The target is a nucleotidyltransferase family protein from an unclassified *Sphingomonas*.

Target sequence: MRTAPGLTLSHRAALARVAHILGAARSPWWVIAGAAVALHGVPGTMVDDTDVLIDADDFGLVTAVPEVWSLDPGHSDHFRSARYAVAVLADIHVEFMAGLTVRQRGDWVPVVPRSREAVRLAGGTVFIPDRIDLAEMLTLFDRPKDVRRAAQLRGMAGG

Starting nanobody, the first baseline: QVQLVESGGGLVQPRGSLRLSCAASGFTLSGYTVSWYRQAPGKEREMVSTIVGDDGRTNYSDSVKGRFTISRDNAKNTVYLHMNSLKPEDTAVYYCNAKLRLDDPWGQGTQVTVSS

The predicted pose of the binder on its target:
Amino acid sequence: MRTAPGLTLSHRAALARVAHILGAARSPWWVIAGAAVALHGVPGTMVDDTDVLIDADDFGLVTAVPEVWSLDPGHSDHFRSARYAVAVLADIHVEFMAGLTVRQRGDWVPVVPRSREAVRLAGGTVFIPDRIDLAEMLTLFDRPKDVRRAAQLRGMAGG
Amino acid sequence: QVQLVESGGGLVQPRGSLRLSCAASGFTLSGYTVSWYRQAPGKEREMVSTIVGDDGRTNYSDSVKGRFTISRDNAKNTVYLHMNSLKPEDTAVYYCNAKLRLDDPWGQGTQVTVSS
């Protein structure tokens, strides 16, 4: 799926559904990774999905939705989470994660944004880490696409 | 090494059928959400079908509903896409993707060509 600095209609619809689902959240939540990079306006960001980080205490908002499937957390050598759920919303694969950690040199490091920007869309408001915080998060993930995206974010003029 | 390998593509006549396979090696596919995408020349990649987790909840794009069926066999570490009533517009490279959190391995794709 090709995205210019804007989002496709499907992505906008999926994000509107996320904003609605999390409207009653009591703790901060974020769209992260590739979708957040696209929301910051990085050109040429190809985004097939949406990754959402939420507080474990708000996870009931997510599991109450019929389209959402709560899964037992699996393991990978790279990412873990305390809670995990998946949906297909407006034909977009959406992941909801609580207590996300990433492996760094043999240790598991919490993924916790230090900032929050509101992005107002026609169907609601979503939140993303600020440009530099997102770049630092992607540097922590350290996959080739993350390193490239972090460099793109750091090279943008301040907004 | 973590790998997804698609197979089962080929040349088929209109209204024909194919079964695609997506086999995982180097990791266990159980628990992953697996999606089939397709990309025709000059077009954007589009989601075709998804099977969520081990309980088998499925989704299909409108263009393939009623013609395609996705299934998983965790004993074989494989996901299948049964494609029936094939049309020339189904011609594309078909990719599988497995997702668990931010881990999202992709296969290299298998070509499906539906010729009149």
């Amino acid at each position: 799926m090709r995205t210019a600095p804007g989002l496709t209609l499907s992505h906008r619809a999926a994000l509107a559904r996320v904003a609605h689902i999390l409207g009653a959240a009591r703790s901060p939540w974020w769209v992260i990774a590739g979708a957040a990079v696209a929301l910051h306006g990085v050109p040429g960001t190809m985004v097939d999905d949406t990754d959402v980080l939420i507080d474990a205490d708000d996870f009931g908002l997510v599991t109450a939705v019929p389209e959402v499937w709560s899964l037992d957390p699996g393991h990978s050598d790279h990412f873990r989470s305390a809670r995990y759920a998946v949906a297909v919303l407006a034909d977009i694969h959406v992941e909801f994660m609580a207590g996300l950690t990433v492996r760094q040199r043999g240790d598991w490091v919490p993924v916790v944004p230090r900032s929050r920007e509101a992005v107002r869309l026609a169907g609601g408001t979503v939140f993303i880490p600020d440009r530099i915080d997102l770049a630092e998060m992607l540097t922590l993930f350290d996959r080739p696409k993350d390193v490239r995206r972090a460099a793109q974010l750091r090279g943008m003029a301040g907004g | 090494q973590v790998q997804l390998v698609e197979s089962g593509g080929g040349l088929v006549q209109p209204r024909g059928s194919l079964r695609l396979s997506c086999a995982a090696s180097g990791f266990t596919l159980s628990g992953y959400t697996v999606s089939w995408y397709r990309q025709a020349p000059g077009k954007e990649r589009e989601m075709v079908s998804t099977i969520v987790g081990d309980d088998g909840r499925t989704n299909y794009s409108d263009s393939v509903k009623g013609r395609f069926t996705i299934s998983r066999d965790n004993a074989k570490n494989t996901v299948y896409l049964h494609m029936n009533s094939l049309k020339p517009e189904d011609t594309a490279v078909y990719y599988c993707n497995a997702k668990l959190r931010l881990d999202d391995p992709w296969g290299q794709g298998t070509q499906v060509t539906v010729s009149s």

Every structure and every outcome described here is computed; nobody has made these binders or measured their binding, so all effects on binding are predictions.

The first candidate carries N59G. Binder residues are counted straight along the chain, and Asn59 sits in CDR2, where its side chain rests against the target's Val88. The replacement is predicted to impair binding, so the baseline stays as it is. Gly59 loses Val88 and only grazes Trp69. Thr50, a CDR2 neighbor, also loses its packing on Val88. Glycine has no side chain to cover this apolar patch, which probably accounts for at least part of the loss.

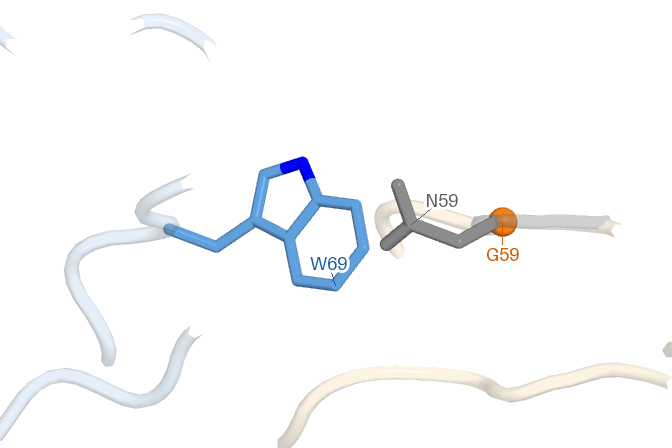
N59G in CDR2, near the target's Trp69, with the old side chain in gray, the new one in orange and the target's residues in blue. Throughout, dashed lines are the polar contacts of just the one model drawn; the text counts only contacts that most of the models share.

The next candidate moves to CDR3 with L102Y. In the baseline, Leu102 packs among the target's Asp51, Phe79 and Phe141, while its backbone hydrogen-bonds to Arg143. This candidate scores far below the baseline, which is kept. The model finds no dependable placement for the altered binder, so there are no new contacts to read. Tyrosine is larger than leucine and carries a polar hydroxyl, and either feature may suit this mostly greasy site poorly.

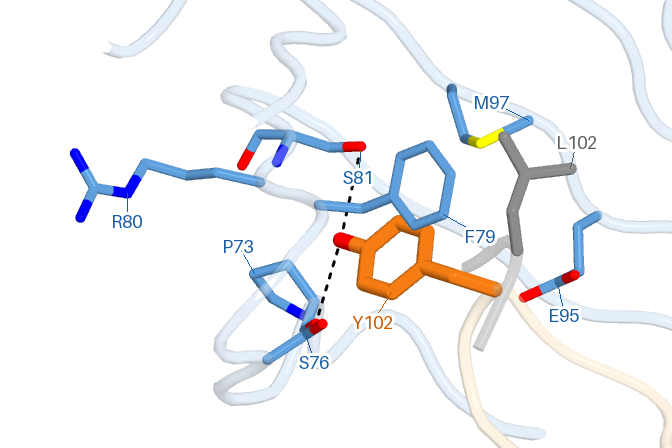
L102Y in CDR3, shown with target residues including Phe79, Arg80, Ser81 and Met97.

L102D tests the same position with a small, negatively charged side chain in place of the leucine that packs on Asp51, Phe79 and Phe141. Predicted binding again drops by a large margin, and the baseline is unchanged. Here too the model gives no pose that can be trusted. A plausible reason is that aspartate gives up leucine's greasy surface and brings a negative charge close to the target's own Asp51.

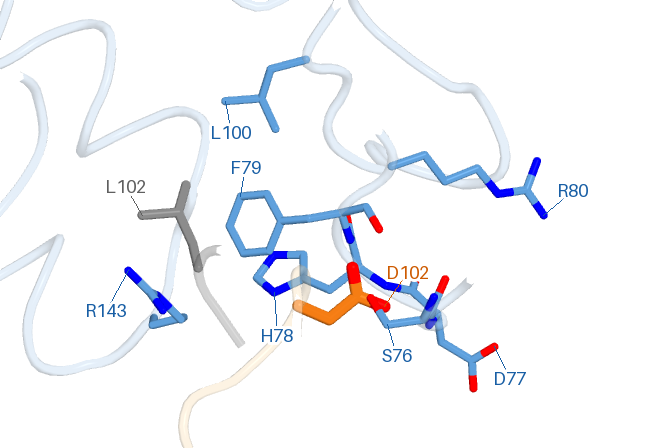
L102D in CDR3, laid onto the earlier design's pose, near the target's Phe79, Leu100 and Arg143.

In CDR2, V52R replaces a compact, apolar residue that packs on Trp69, Leu71 and Val86 of the target. The candidate scores far below the baseline and is set aside. Arg52 keeps only Trp69, and the whole binder shifts in the model. Arg45 in the binder's framework loses its salt bridge with the target's Asp48, and Thr50 loses Val88. The likely trouble is a long, charged side chain where a small hydrophobic one had fitted.

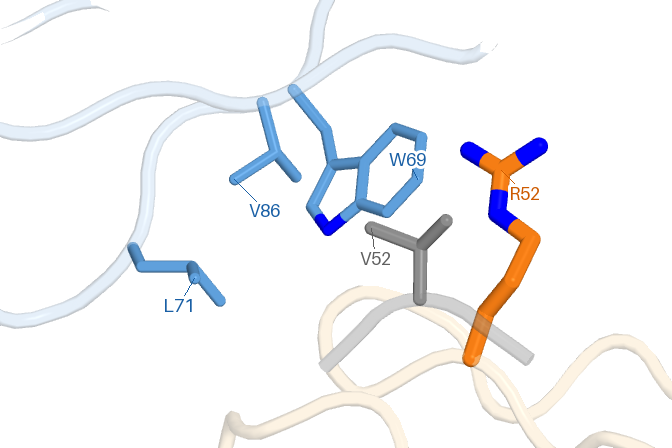
V52R in CDR2, facing the target's Trp69, Leu71 and Val86.

Back in CDR3, L100R changes a leucine whose one notable contact is packing on the target's Tyr84. This replacement is predicted to improve binding, and the candidate becomes the new baseline. The side chain of Arg100 now hydrogen-bonds to the backbone of Pro73, in a target loop. Leucine cannot make such a bond, so a polar side chain that reaches the loop may be the better match here.

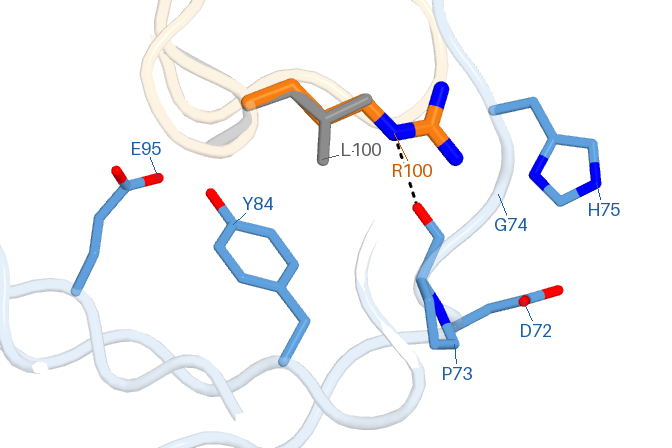
L100R in CDR3, beside the target's Asp72, Pro73, Gly74 and Tyr84.

With Arg100 in place, L102Y is tried again. Leu102 still packs on Asp51, Phe79 and Phe141 and still hydrogen-bonds to Arg143 through its backbone. The candidate is predicted to impair binding, though less severely than the same replacement did on the starting design, and the baseline holds. This time there is a clear pose: Tyr102 keeps all the old contacts and adds Ala33 and the side chain of Arg143. Meanwhile Arg57 and Arg100 lose their side-chain hydrogen bonds to the backbone of Pro66 and Pro73. Fitting the bulkier ring may cost more than its extra contacts return.

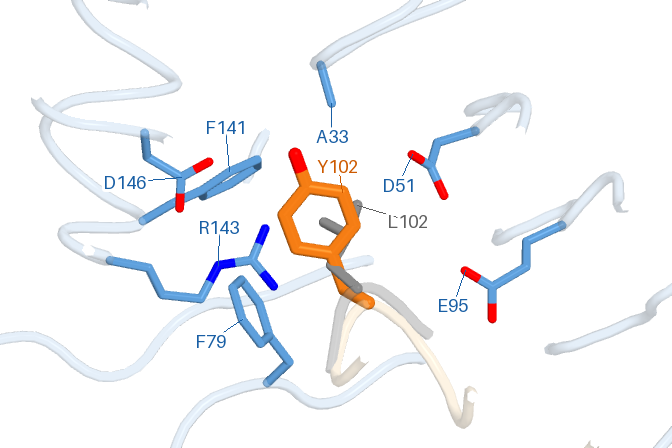
L102Y in CDR3 on the Arg100 background, near the target's Ala33, Asp51, Phe79, Phe141 and Arg143.

R101Y alters the middle of the same loop. Arg101 lies across Phe79, Arg80, Ser81, Tyr84 and Met97, its side chain hydrogen-bonds to the backbone of Pro73 and Phe79, and its own backbone hydrogen-bonds to Tyr84 and Glu95. The candidate scores level with the baseline, which is retained. Tyr101 covers the same five residues, keeps both backbone hydrogen bonds, and finds side-chain hydrogen bonds to Ser81 and to the backbone of Pro73 and Gly74. With one set of polar contacts traded for another, a neutral result is unsurprising, and it suggests that a positive charge is not essential here.

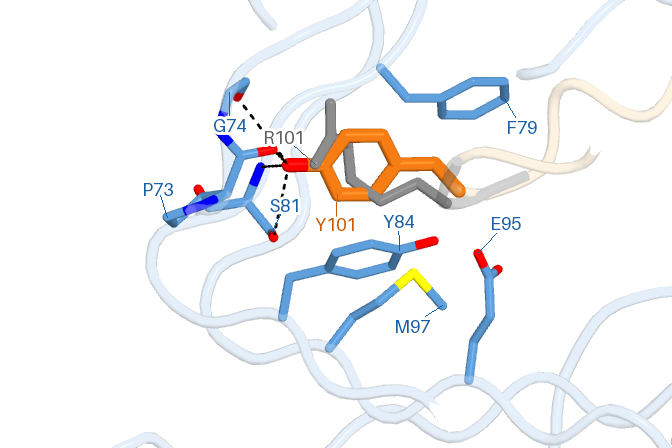
R101Y in CDR3, against the target's Pro73, Phe79, Ser81, Tyr84 and Glu95.

D104G acts at the end of CDR3. Asp104 forms salt bridges with the target's Arg143 and Lys145 but also sits close to Asp49, which carries the same negative charge. Removing it is predicted to improve binding, and this candidate is the next baseline. Gly104 makes no lasting contact of its own. Nearby, however, Leu102 gains a backbone hydrogen bond to Glu95 and packs on Met97 and Leu100. Relief from the repulsion at Asp49 may outweigh the lost salt bridges, perhaps helped by the better seating of Leu102.

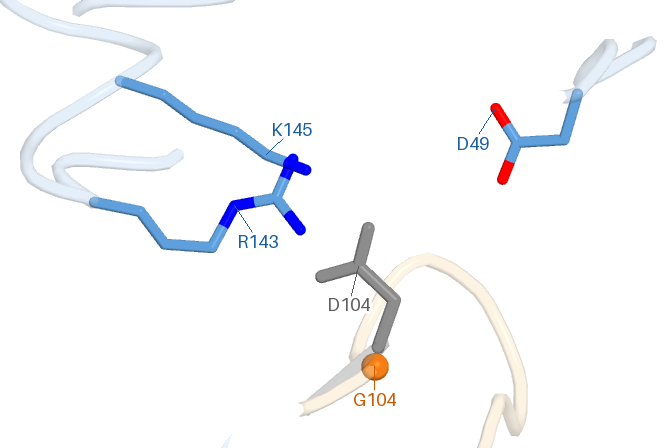
D104G at the end of CDR3, near the target's Asp49, Arg143 and Lys145.

L102N now tests a polar side chain close to leucine in size. Leu102 in this baseline packs on Asp51, Phe79, Met97, Leu100 and Phe141, with backbone hydrogen bonds to Glu95 and Arg143. The candidate scores below the baseline and is not carried forward. Asn102 keeps both backbone hydrogen bonds but packs only on Phe79 and Met97. Since the backbone pairing survives, the loss probably comes from placing a polar amide where a hydrophobic side chain is wanted.

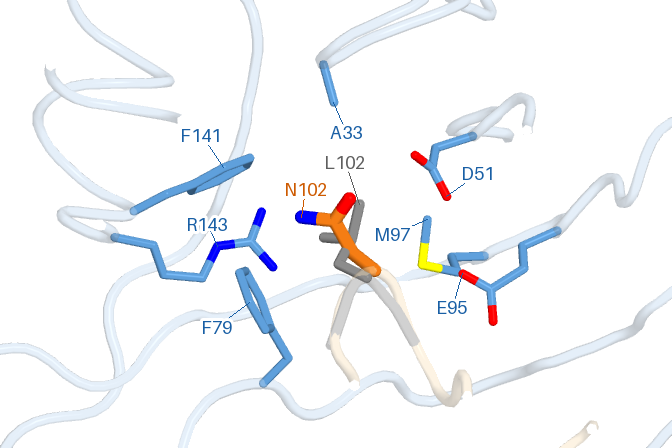
L102N in CDR3, near the target's Asp51, Phe79, Met97 and Phe141.

One residue along, D103F replaces an aspartate that hydrogen-bonds to the target's His78, packs on Phe79 and forms a salt bridge with Arg143. Predicted binding is about the same, and the baseline does not change. Phe103 makes only slight contact with Phe79 and Arg143. The visible contacts would suggest a loss, and they do not explain why none appears; the polar contacts of Asp103 may simply contribute little overall.

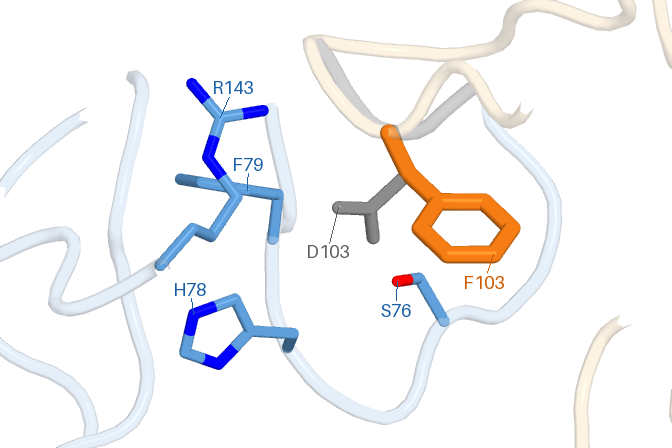
D103F in CDR3, near the target's Ser76, His78, Phe79 and Arg143.

R100D reverses the charge at a position that was changed earlier. In the current baseline, Arg100 touches its surroundings only lightly, among them Asp72, Pro73 and Tyr84. The candidate is rated on a par with the baseline, so Arg100 stays. The side chain of Asp100 hydrogen-bonds to the backbone of His75 and Ser76, while Arg101 loses its own side-chain bonds to the backbone of Pro73 and Phe79. Both arginine and aspartate can hydrogen-bond to this loop, which may be why the sign of the charge matters little.

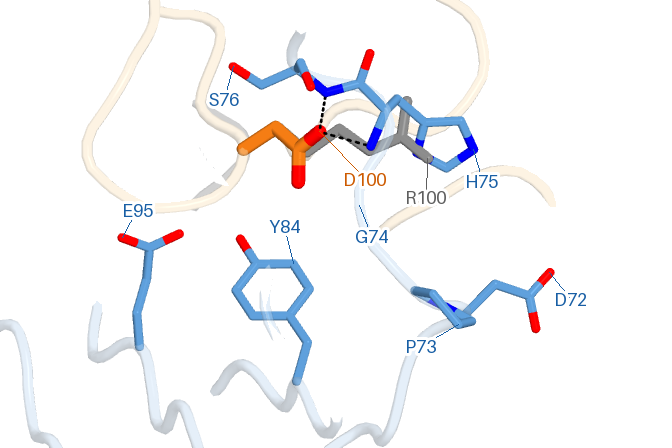
R100D in CDR3, along the target loop from Asp72 to Ser76.

In CDR2, R57T shortens a side chain that packs on the target's Trp69. No real change in predicted binding follows, and the baseline remains. Thr57 still packs on Trp69. A shorter, uncharged side chain seems able to maintain this contact, so the arginine's length and charge appear to add little.

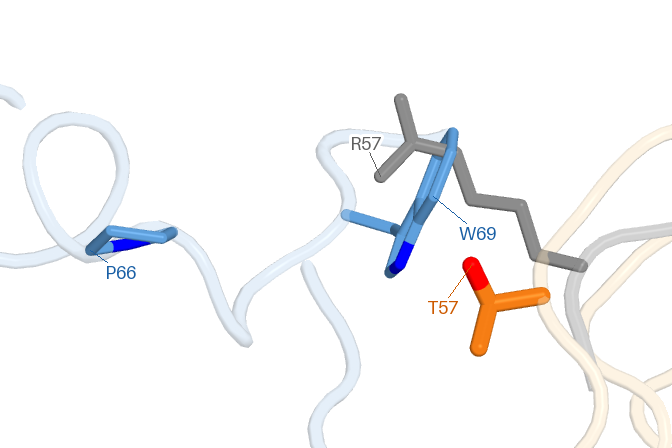
R57T in CDR2, near the target's Pro66 and Trp69.

K99R exchanges one positive side chain for another in CDR3. Lys99 packs on Asp49, His93 and Glu95 and forms salt bridges with Asp49, Asp51 and Glu95. The candidate comes out even with the baseline, which is kept. Arg99 repeats every one of those contacts but also lies close to the target's Lys145, a like charge. The positive charge facing the acidic cluster is preserved, which fits the flat result.

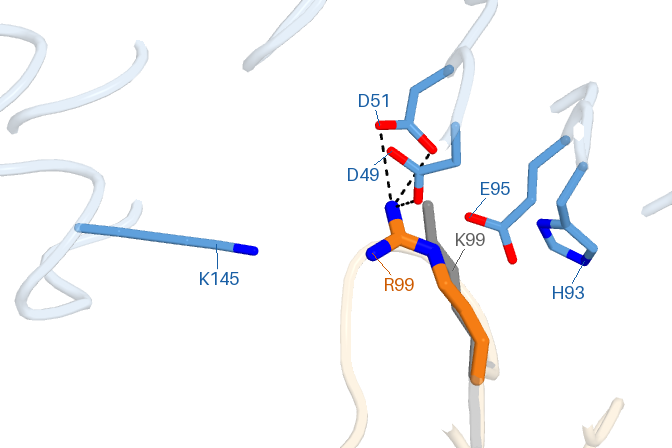
K99R in CDR3, among the target's Asp49, Asp51, His93, Glu95 and Lys145.

R57K returns to the CDR2 position beside Trp69, this time keeping the positive charge while changing its shape. It scores neither clearly above nor clearly below the baseline, and Arg57 is retained. Lys57 packs on Trp69 just as arginine does. Together with the threonine result, this suggests a tolerant position where several side chains can lie against the tryptophan.

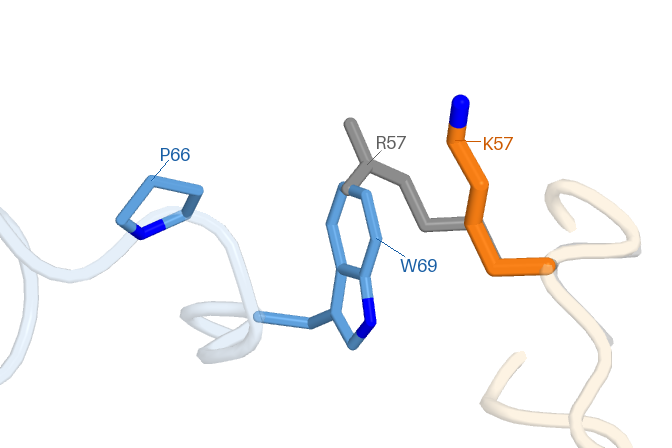
R57K in CDR2, near the target's Pro66 and Trp69.

R101V puts a small hydrophobic residue in the middle of CDR3. Arg101 packs on Pro73, Arg80, Ser81, Tyr84 and Met97, and its side chain hydrogen-bonds to the backbone of Pro73 and Phe79. The replacement is predicted to improve binding, and the candidate becomes the baseline. Val101 packs on Pro73, Phe79, Arg80, Ser81 and Tyr84, and the backbone hydrogen bonds to Tyr84 and Glu95 remain. Elsewhere, Arg100 gains a salt bridge with Asp72. A compact apolar side chain may suit this surface better than one whose charge must be partly buried.

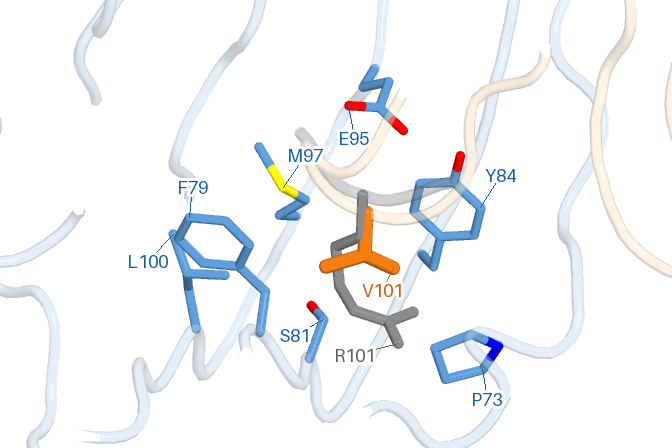
R101V in CDR3, against the target's Pro73, Phe79, Ser81, Tyr84 and Glu95.

T50R enlarges a CDR2 residue that packs on the target's Val88. The candidate is predicted to impair binding, leaving the baseline in place. Arg50 packs on His93 instead, and its side chain hydrogen-bonds to the backbone of Asp91. Val52 loses Leu71, and Arg57 loses its hydrogen bond to the backbone of Pro66. A long, charged side chain seems a poor exchange for a small one beside Val88, even with a new hydrogen bond.

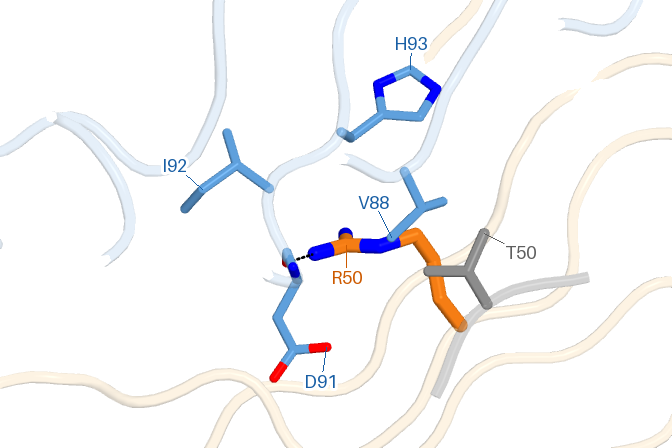
T50R in CDR2, near the target's Val88, Asp91, Ile92 and His93.

N59V revisits the position where glycine was tried, swapping the asparagine that packs on Val88 for an apolar side chain. Predicted binding matches the baseline, so Asn59 stays. Val59 also packs on Val88, while Thr33 loses His93 and Val52 loses Val86. Both asparagine and valine cover Val88, whereas glycine cannot, which suggests that having a side chain here matters more than its polarity.

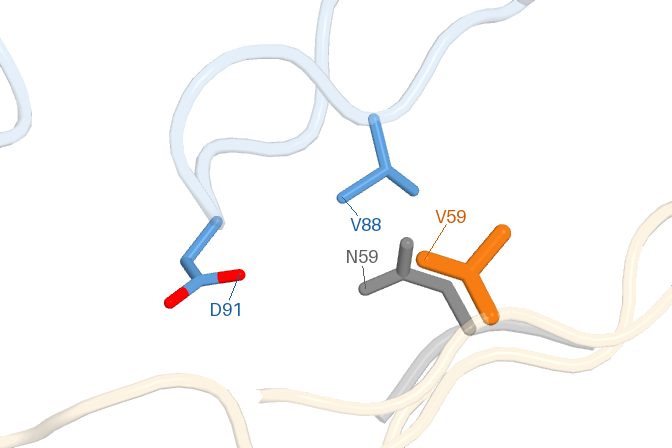
N59V in CDR2, near the target's Val88 and Asp91.

The best design overall is therefore the one carrying L100R, D104G and R101V, and it is predicted to bind far better than the starting nanobody.

Final design: QVQLVESGGGLVQPRGSLRLSCAASGFTLSGYTVSWYRQAPGKEREMVSTIVGDDGRTNYSDSVKGRFTISRDNAKNTVYLHMNSLKPEDTAVYYCNAKRVLDGPWGQGTQVTVSS

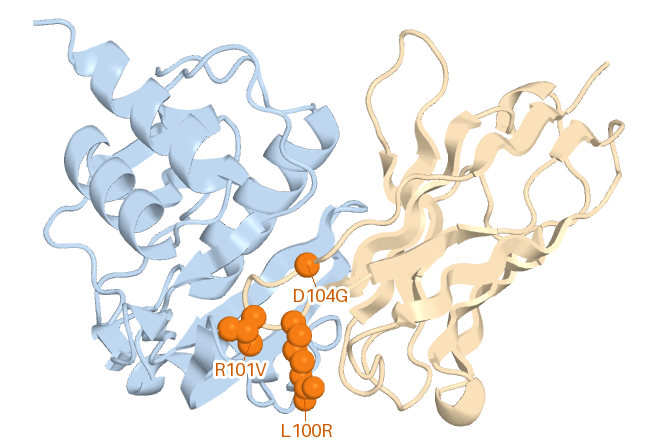
The whole final complex, with the target in pale blue, the binder in pale orange and the side chains that differ from the start as orange spheres.

Taken together, the predictions favor a binder whose CDR3 lies along the target's strands with a hydrophobic core and charges only where they find partners. Position 102 is the most demanding: leucine fills a greasy site around Phe79, Met97, Leu100 and Phe141, and tyrosine, aspartate and asparagine all score lower there. Position 101 favors compact, apolar valine over arginine, while its backbone pairs with Tyr84 and Glu95; tyrosine only matched arginine, in an earlier background.

At position 100, a polar side chain that can bond to the loop around Pro73 is favored over leucine, and arginine and aspartate score alike. Position 99 works with either lysine or arginine facing Asp49, Asp51 and Glu95; no uncharged residue was tried, so the need for that charge is likely but not shown. At 104, glycine is favored over an aspartate near Asp49, though the reason could lie in the repulsion, the reseated Leu102 or both. Position 103 appears tolerant.

CDR2 wants modest side chains against an apolar surface. Valine at 52 and threonine at 50 are both favored over arginine. Position 59 needs some side chain to cover Val88, and position 57 accepts arginine, lysine or threonine against Trp69. What to avoid is polar or oversized groups at 102, long charged ones at 50 and 52, a bare glycine at 59, and negative charge close to Asp49.